# Testing single swaps in a minibinder against a DUF1801 protein

The target was a DUF1801 domain-containing protein from Actinomycetes: MPADGGAKGCPDIRGEEVHPLAHEVAAAFDAVTDPVREVLLAVREAVFATAAELPETGGVREYLAWGQPAYRPRRDGVGVAVRLGEQAGTPAMFVHCRTTLISDFRSMAGHLEFEGRRAVLFDPVRPLPLTELAAMIERALTYHHRQAPVGGPRENTGRHR

The starting design was a 63-residue minibinder: QRLSARERLMEYIEYEQPDDRILRRAFEEPLGHMIGEDQIDRLPEEVAEEVLRRLKAAIRANQ

Here is the predicted structure of the unmutated complex.
Amino acid sequence: MPADGGAKGCPDIRGEEVHPLAHEVAAAFDAVTDPVREVLLAVREAVFATAAELPETGGVREYLAWGQPAYRPRRDGVGVAVRLGEQAGTPAMFVHCRTTLISDFRSMAGHLEFEGRRAVLFDPVRPLPLTELAAMIERALTYHHRQAPVGGPRENTGRHR
Amino acid sequence: QRLSARERLMEYIEYEQPDDRILRRAFEEPLGHMIGEDQIDRLPEEVAEEVLRRLKAAIRANQ
Repeated sequence: MPADGGAKGCPDIRGEEVHPLAHEVAAAFDAVTDPVREVLLAVREAVFATAAELPETGGVREYLAWGQPAYRPRRDGVGVAVRLGEQAGTPAMFVHCRTTLISDFRSMAGHLEFEGRRAVLFDPVRPLPLTELAAMIERALTYHHRQAPVGGPRENTGRHR
Repeated sequence: QRLSARERLMEYIEYEQPDDRILRRAFEEPLGHMIGEDQIDRLPEEVAEEVLRRLKAAIRANQ
């Protein structure tokens, strides 16, 4: 405890040191109700955990956009940001509506609810579906680097001559 | 394929993903206030052109 013990050391608080919240971002998380905040902070942890497995991103940058905590790859041109907030009181992860991400997410996690082309919604009384959540985050953070499906044109022409 | 100024602005924002500090510089001066992302489609074209110009300038100045 930084309180004074000294000997117990640093209250260190291991998870805290990994991904501290900047003041402005912390204020945005404080502006929602406790049940919503709890879900959004868990999604935030998933964003950082997923990005840690994606070296092409160079990590993730946390900032505010449109008043919402936002997370984008640190390297330019790799992917797009996700933003955390609420849609009509429900915790949500937002993406830009000009991407195809919500369509992709519906195919990955069809049991979740979506809003238009810009949000996936999370039921605050259910556990987050962490495997699907990680897949959705990865798709966003690598949006511009997605590989084409197997079976490219070269296979079709080179092998049959 | 001529994109409107509003469409070009939305496309630029999607690609650059600027933070609120940059967004406020580009939007507040021409409008006197911030708007939500979903309100960009309602901007007059002339205003969207000005916001886009300011946004590009703010992003370059931050490099």

The modelled site included the target's Tyr63 to Gly67 stretch, where a strand ran into a loop bearing Trp66. The binder's Ile13, Leu23, Phe27 and Ile40 gathered around that tryptophan, while its Gln17 and Asp20 hydrogen-bonded to the target backbone. The binder's first helix lay against target His96, Arg98 and Thr99, and Glu37 in its third helix formed salt bridges with target Arg83 and Arg118.

Each step made one swap in the best design so far. All structures and binding effects were computed rather than measured, so however believable, they remain predictions.

## Step 1: E11I

With E11I, the complex was predicted to stay about as strong as before. Glu11, in the binder's first helix, had no stable partner on the target. Isoleucine reached target Arg98, and binder Met10 picked up contact with target His96, but the extra packing brought no clear benefit. The starting design was kept.

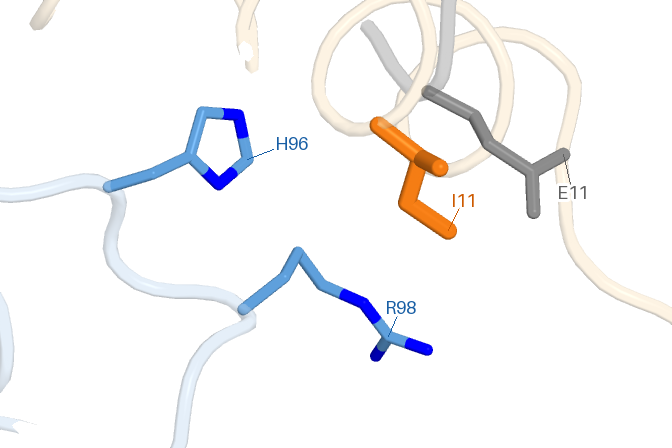
The E11I swap near target His96 and Arg98, with the old side chain in gray, the new one in orange and target residues in blue. The close-ups each come from a single predicted structure, whose polar contacts are dashed; the text counts only contacts that most of the models share.

## Step 2: M10H

The binder was changed by M10H, and what followed was better predicted binding. Met10, in the first helix, had rested against target Arg98. Histidine kept that contact and added packing and a hydrogen bond with target His96. A ring able to do both probably suited this polar patch better than methionine did. M10H was carried forward.

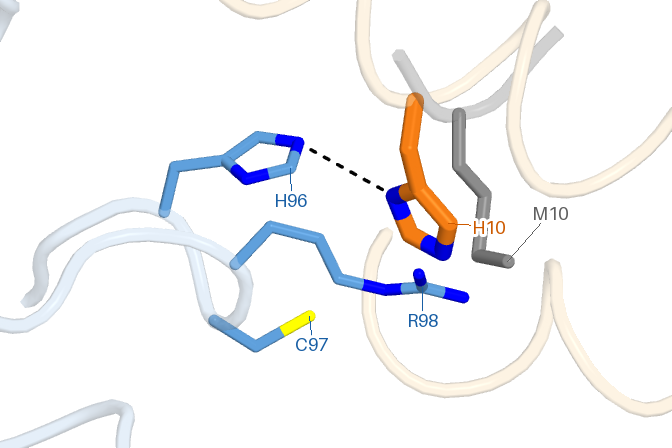
The M10H swap with target His96, Cys97 and Arg98.

## Step 3: E14M

After E14M, predicted binding improved over the best design so far. Glu14, a helical turn beyond binder His10, had touched target Val80, His96 and Thr99, while methionine retained only His96 and Thr99. The gain may have come from filling the space with an uncharged chain, since a carboxylate is costly to shield from water without a partner. The best design so far now carried M10H and E14M.

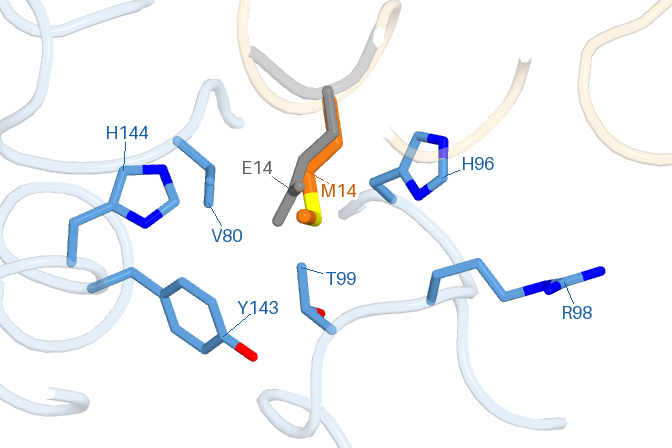
The E14M swap among target Val80, His96, Arg98, Thr99, Tyr143 and His144.

## Step 4: E37I

Computed against the best design so far, E37I came out strongly negative for binding. In the binder's third helix, Glu37 had formed salt bridges with target Arg83 and Arg118, hydrogen-bonded to His96, and leaned on Trp66 and His96. The isoleucine variant could not be placed reliably on the target, plausibly because it had lost the charge that paired with those arginines. Glu37 stayed.

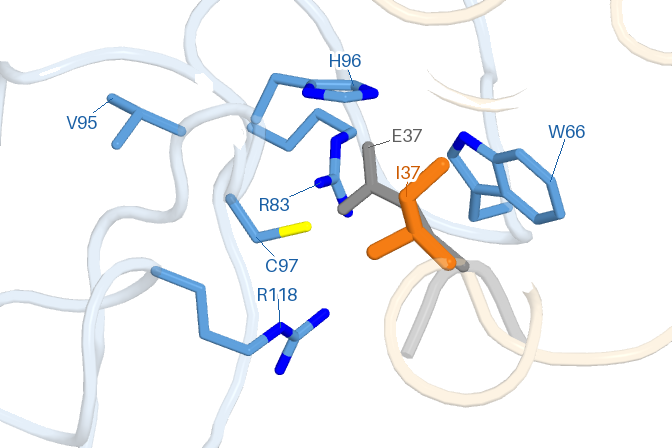
The E37I variant laid onto the earlier design's pose, with target Trp66, Arg83, His96 and Arg118.

## Step 5: E16P

Owing to E16P, the modelled complex weakened. Glu16, at the end of the binder's first helix, had only grazed target Arg72. With proline, the backbone there hydrogen-bonded to Arg72, and binder His10 gained a hydrogen bond to target Arg98. These gains did not explain the decline; proline's rigid ring and missing amide hydrogen may have strained the helix end. The swap was dropped.

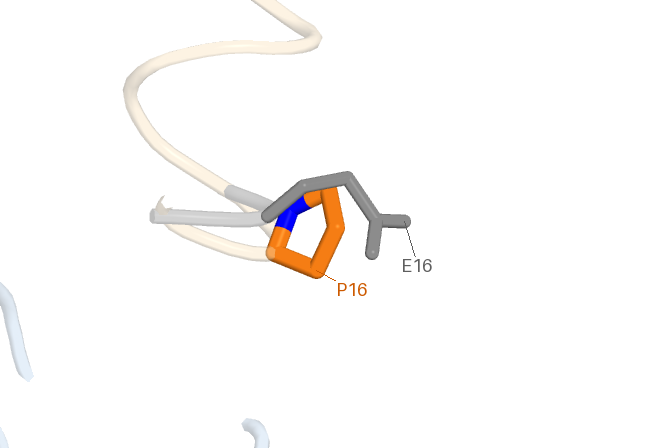
The E16P swap, with no target residue close enough to be drawn.

## Step 6: M14G

Changing the binder by M14G impaired predicted binding. Met14 had lain against target His96 and Thr99, whereas glycine scarcely reached His96. Binder Gln17 also lost its hydrogen bond to target Gly79, and binder Glu37 its packing with target His96, although the backbone of binder Glu16 gained a bond to target Arg72. Glycine probably left a gap and loosened the first helix, so methionine remained.

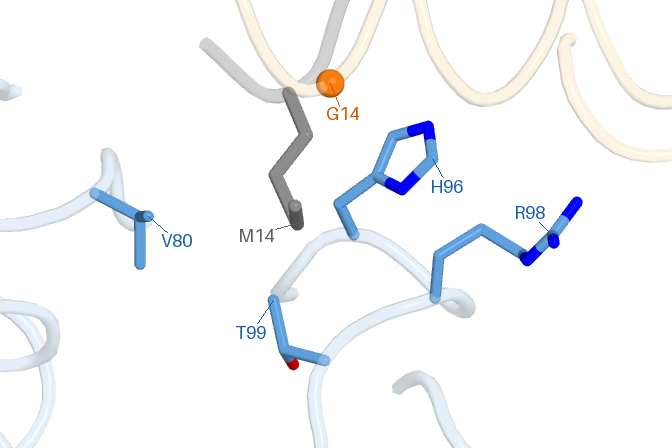
The M14G swap beside target Val80, His96, Arg98 and Thr99.

## Step 7: D20G

With D20G, predicted binding deteriorated sharply versus the best design so far. Asp20, at the start of the binder's second helix, had fitted against target Leu64, Ala65 and Trp66 and hydrogen-bonded to the backbone of Trp66 and Gly67. Glycine preserved only the backbone-to-backbone bond with Leu64. A carboxylate readily accepts hydrogen bonds from a loop's amides, and that grip was the likely loss. Asp20 was retained.

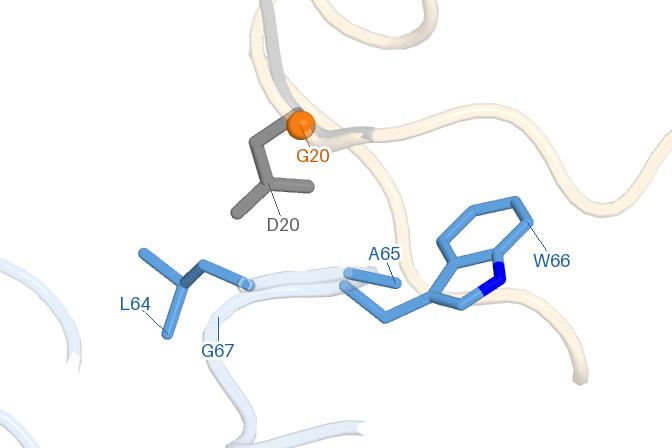
The D20G swap with target Leu64, Ala65, Trp66 and Gly67.

## Step 8: L23D

The computed outcome of L23D was far worse binding than the best design so far offered. Leu23, in the binder's second helix, had nestled against target Ala65 and Trp66. With aspartate, no dependable bound arrangement emerged. A short, charged side chain was presumably a poor match for that nonpolar surface, and the swap was discarded.

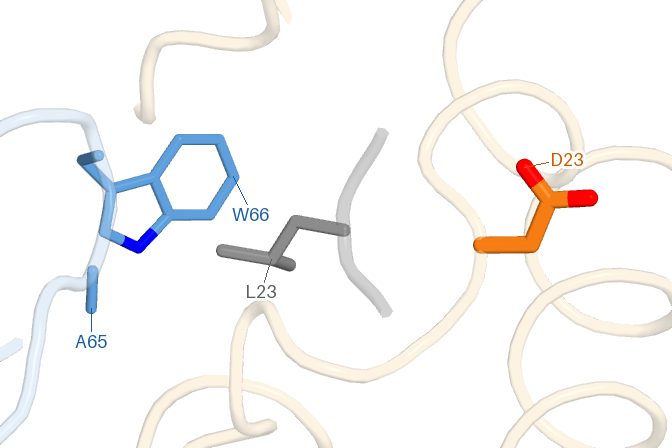
The L23D variant overlaid on the earlier design's pose, with target Ala65 and Trp66.

## Step 9: F27Y

As a result of F27Y, the complex was predicted to weaken greatly. Phe27, in the binder's second helix, had pressed against target Trp66. Tyrosine made no lasting target contact, and binder Leu23 lost touch with target Ala65. The added hydroxyl may have found neither room nor a hydrogen-bond partner in this hydrophobic cluster, making even a conservative swap costly. Phe27 stayed.

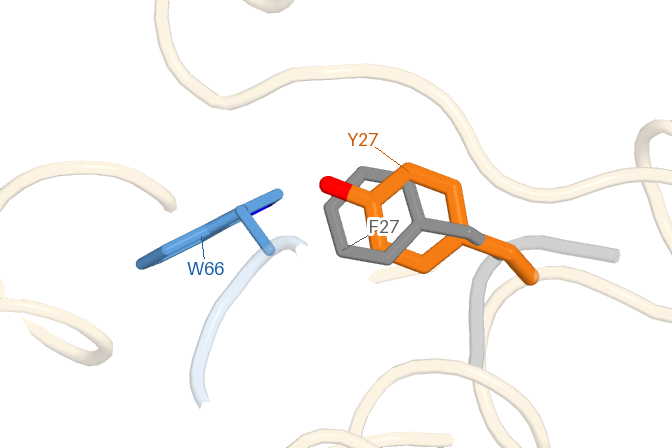
The F27Y swap next to target Trp66.

## Step 10: L23M

The binder received L23M, and a drop in predicted binding followed. Like leucine, methionine contacted target Ala65 and Trp66. Elsewhere, binder Gln17 lost its hydrogen bond to the backbone of target Ala81 and gained one to Arg72. Staying hydrophobic cost less than introducing aspartate, but leucine's branched shape seemed to fit better than a flexible chain, and Leu23 was kept.

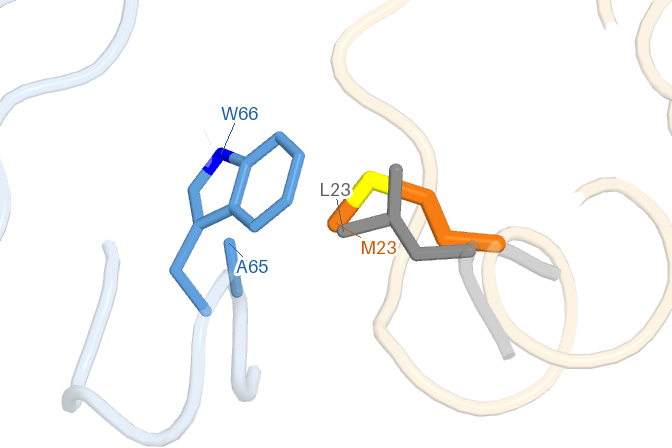
The L23M swap beside target Ala65 and Trp66.

## Step 11: P18Y

After P18Y, modelled binding fell below that of the best design so far. In the loop between the binder's first and second helices, proline and tyrosine alike only brushed target Tyr63 and Ala65, so the contacts offered no explanation. Proline may have helped hold the loop in shape for neighboring Gln17 and Asp20. The swap was not adopted.

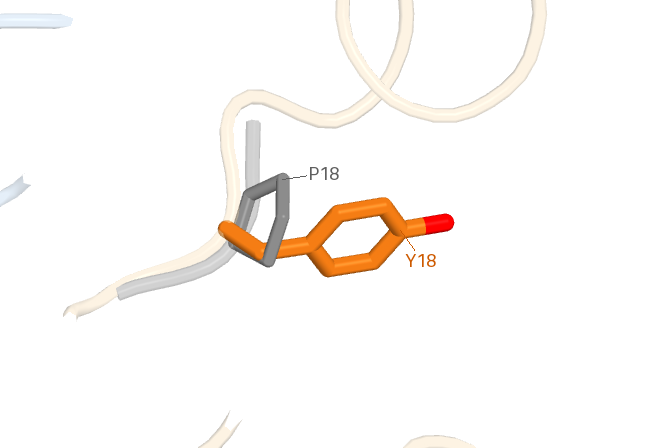
The P18Y swap, with no target residue near enough to appear.

## Step 12: E37L

Computed against the best design so far, E37L was heavily unfavorable for binding. Leucine could not reproduce binder Glu37's salt bridges to target Arg83 and Arg118 or its hydrogen bond to His96, and the variant's position on the target was uncertain. Together with E37I, this suggested that hydrophobic bulk could not stand in for the carboxylate, even beside target Trp66. Glu37 again remained.

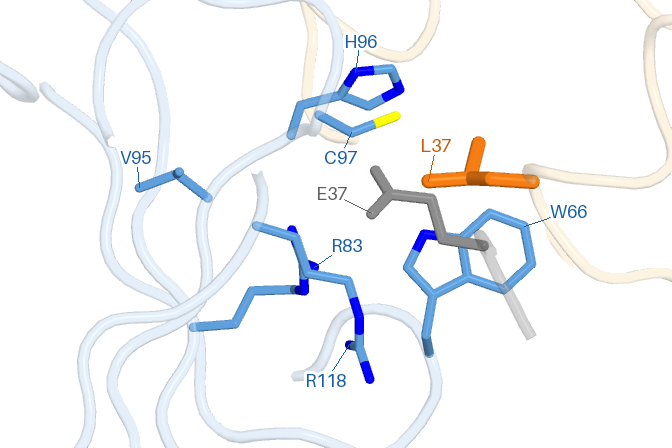
The E37L swap among target Trp66, Arg83, Val95, His96, Cys97 and Arg118.

## Step 13: D20L

Owing to D20L, the predicted complex became much weaker. Leucine kept the backbone bond to target Leu64 and still packed against Leu64 and Trp66, but lost aspartate's contact with Ala65 and its hydrogen bonds to the Trp66 and Gly67 backbone. Glycine had forfeited the same bonds, which pointed to them as a contribution that packing could not replace. The binder kept Asp20.

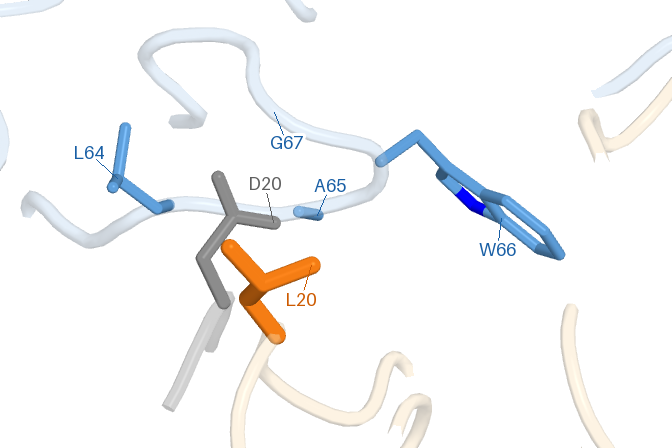
The D20L swap alongside target Leu64, Ala65, Trp66 and Gly67.

## Step 14: D41L

The binder was altered by D41L, and what followed was a large loss of predicted binding. Asp41, in the third helix, had formed a salt bridge with target Arg98. Leucine found no consistent partner, and binder Glu37 stopped packing against target His96. Here too, a target arginine appeared to favor an acidic neighbor. Asp41 was retained.

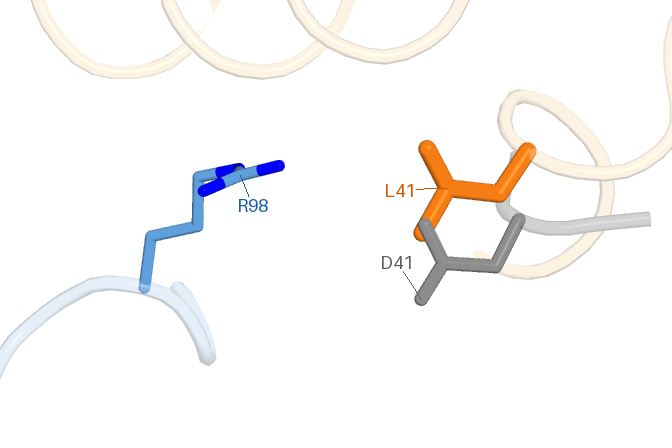
The D41L swap near target Arg98.

## Step 15: D19V

With D19V, expected binding fell far below that of the best design so far. Asp19, in the loop just before the binder's second helix, had rested on target Tyr63, and the valine variant gave no trustworthy model of the complex. That contact alone hardly explained so large an effect. Aspartate often caps the start of a helix, so valine may have disturbed the local fold. The swap was set aside.

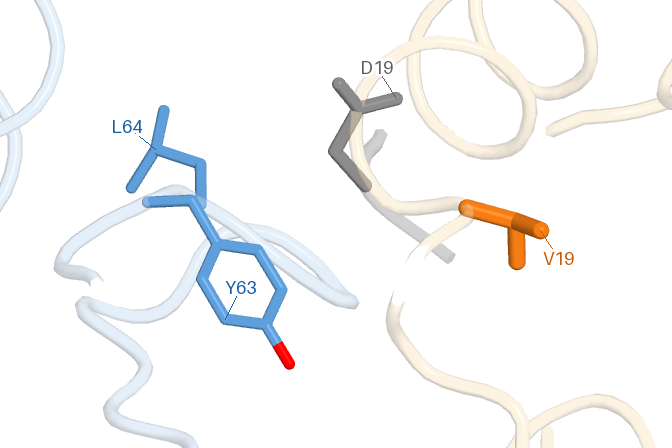
The D19V variant laid onto the earlier design's pose, with target Tyr63 and Leu64.

## Step 16: I35N

Compared with the best design so far, I35N gave a negative computed outcome for binding. Ile35, in the loop before the binder's third helix, had made only glancing contact with target Trp66. Asparagine held no steady contact, and binder Gln17 lost its backbone hydrogen bond to target Tyr63. The effect may have been indirect, through looser hydrophobic packing within the binder. Ile35 stayed.

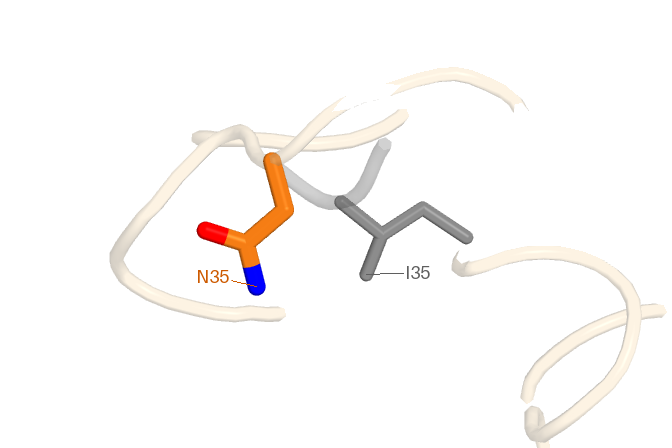
The I35N swap, with no target residue within drawing range.

## Step 17: Q17L

Because of Q17L, the modelled complex weakened severely. From the binder's first loop, Gln17 had hydrogen-bonded to the backbone of target Gly79 and Ala81, packed against Arg72 and Val80, and bonded through its own backbone to Tyr63. Leucine merely skimmed Tyr63, the binder shifted position, and its Asp19 lost contact with that tyrosine. The glutamine amide probably helped fix the binder's orientation, and Gln17 was kept.

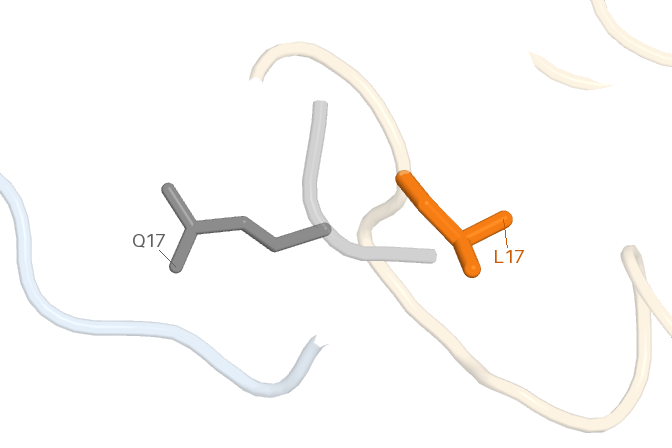
The Q17L swap with the old binder laid onto the new pose and no target residue close enough to be drawn.

## Step 18: E11I

The binder, now carrying His10 and Met14, was changed by E11I, and enhanced predicted binding followed. Neither glutamate nor isoleucine at this first-helix position held a stable target contact, leaving the gain unexplained by the interface. The same swap had made little difference in step 1, so its value may have depended on the altered neighbors. E11I was carried forward.

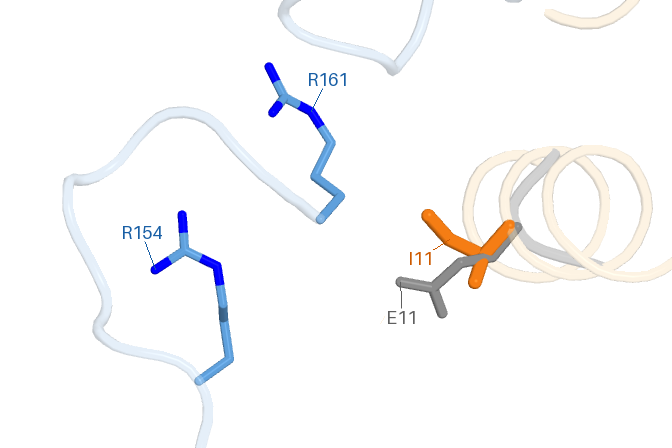
The E11I swap with target Arg154 and Arg161.

## The resulting design

The best design overall combined M10H, E11I and E14M: QRLSARERLHIYIMYEQPDDRILRRAFEEPLGHMIGEDQIDRLPEEVAEEVLRRLKAAIRANQ

It was predicted to bind far better than the starting design, and its interface was modelled with confidence. Further contacts in this model included a salt bridge from binder Glu7 to target Arg98, and packing of binder Tyr15, Met34 and Asp38 against target His144, Trp66 and Arg118, respectively.

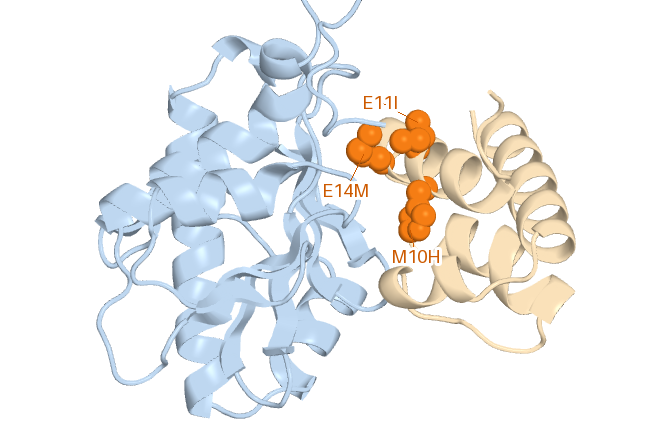
The whole final complex, with the target in pale blue, the binder in pale orange and side chains that differ from the start as orange spheres.

## What this target wants from a binder

The predictions favored a hydrophobic cradle around target Trp66, supplied by binder Ile13, Leu23, Phe27, Met34 and Ile40. Where tested, the fit was particular: leucine was preferred to methionine and especially aspartate at position 23, and phenylalanine was much preferred to tyrosine at 27.

Around that cradle, they favored polar anchors. Binder Gln17 offered an amide and Asp20 a carboxylate to the target backbone, while the binder's acidic Glu37 and Asp41 paired with target Arg83 and Arg98. Aliphatic replacements at any of these binder positions, or at Asp19, carried large predicted penalties.

The predicted gains all lay in the binder's first helix: histidine at 10 to hydrogen-bond with target His96, methionine at 14 to cover target His96 and Thr99, and, alongside those, isoleucine at 11. The predictions argued against glycine at 14, proline at 16, tyrosine at 18 and asparagine at 35, suggesting that a binder's own shape needs protecting even where it makes little contact with the target.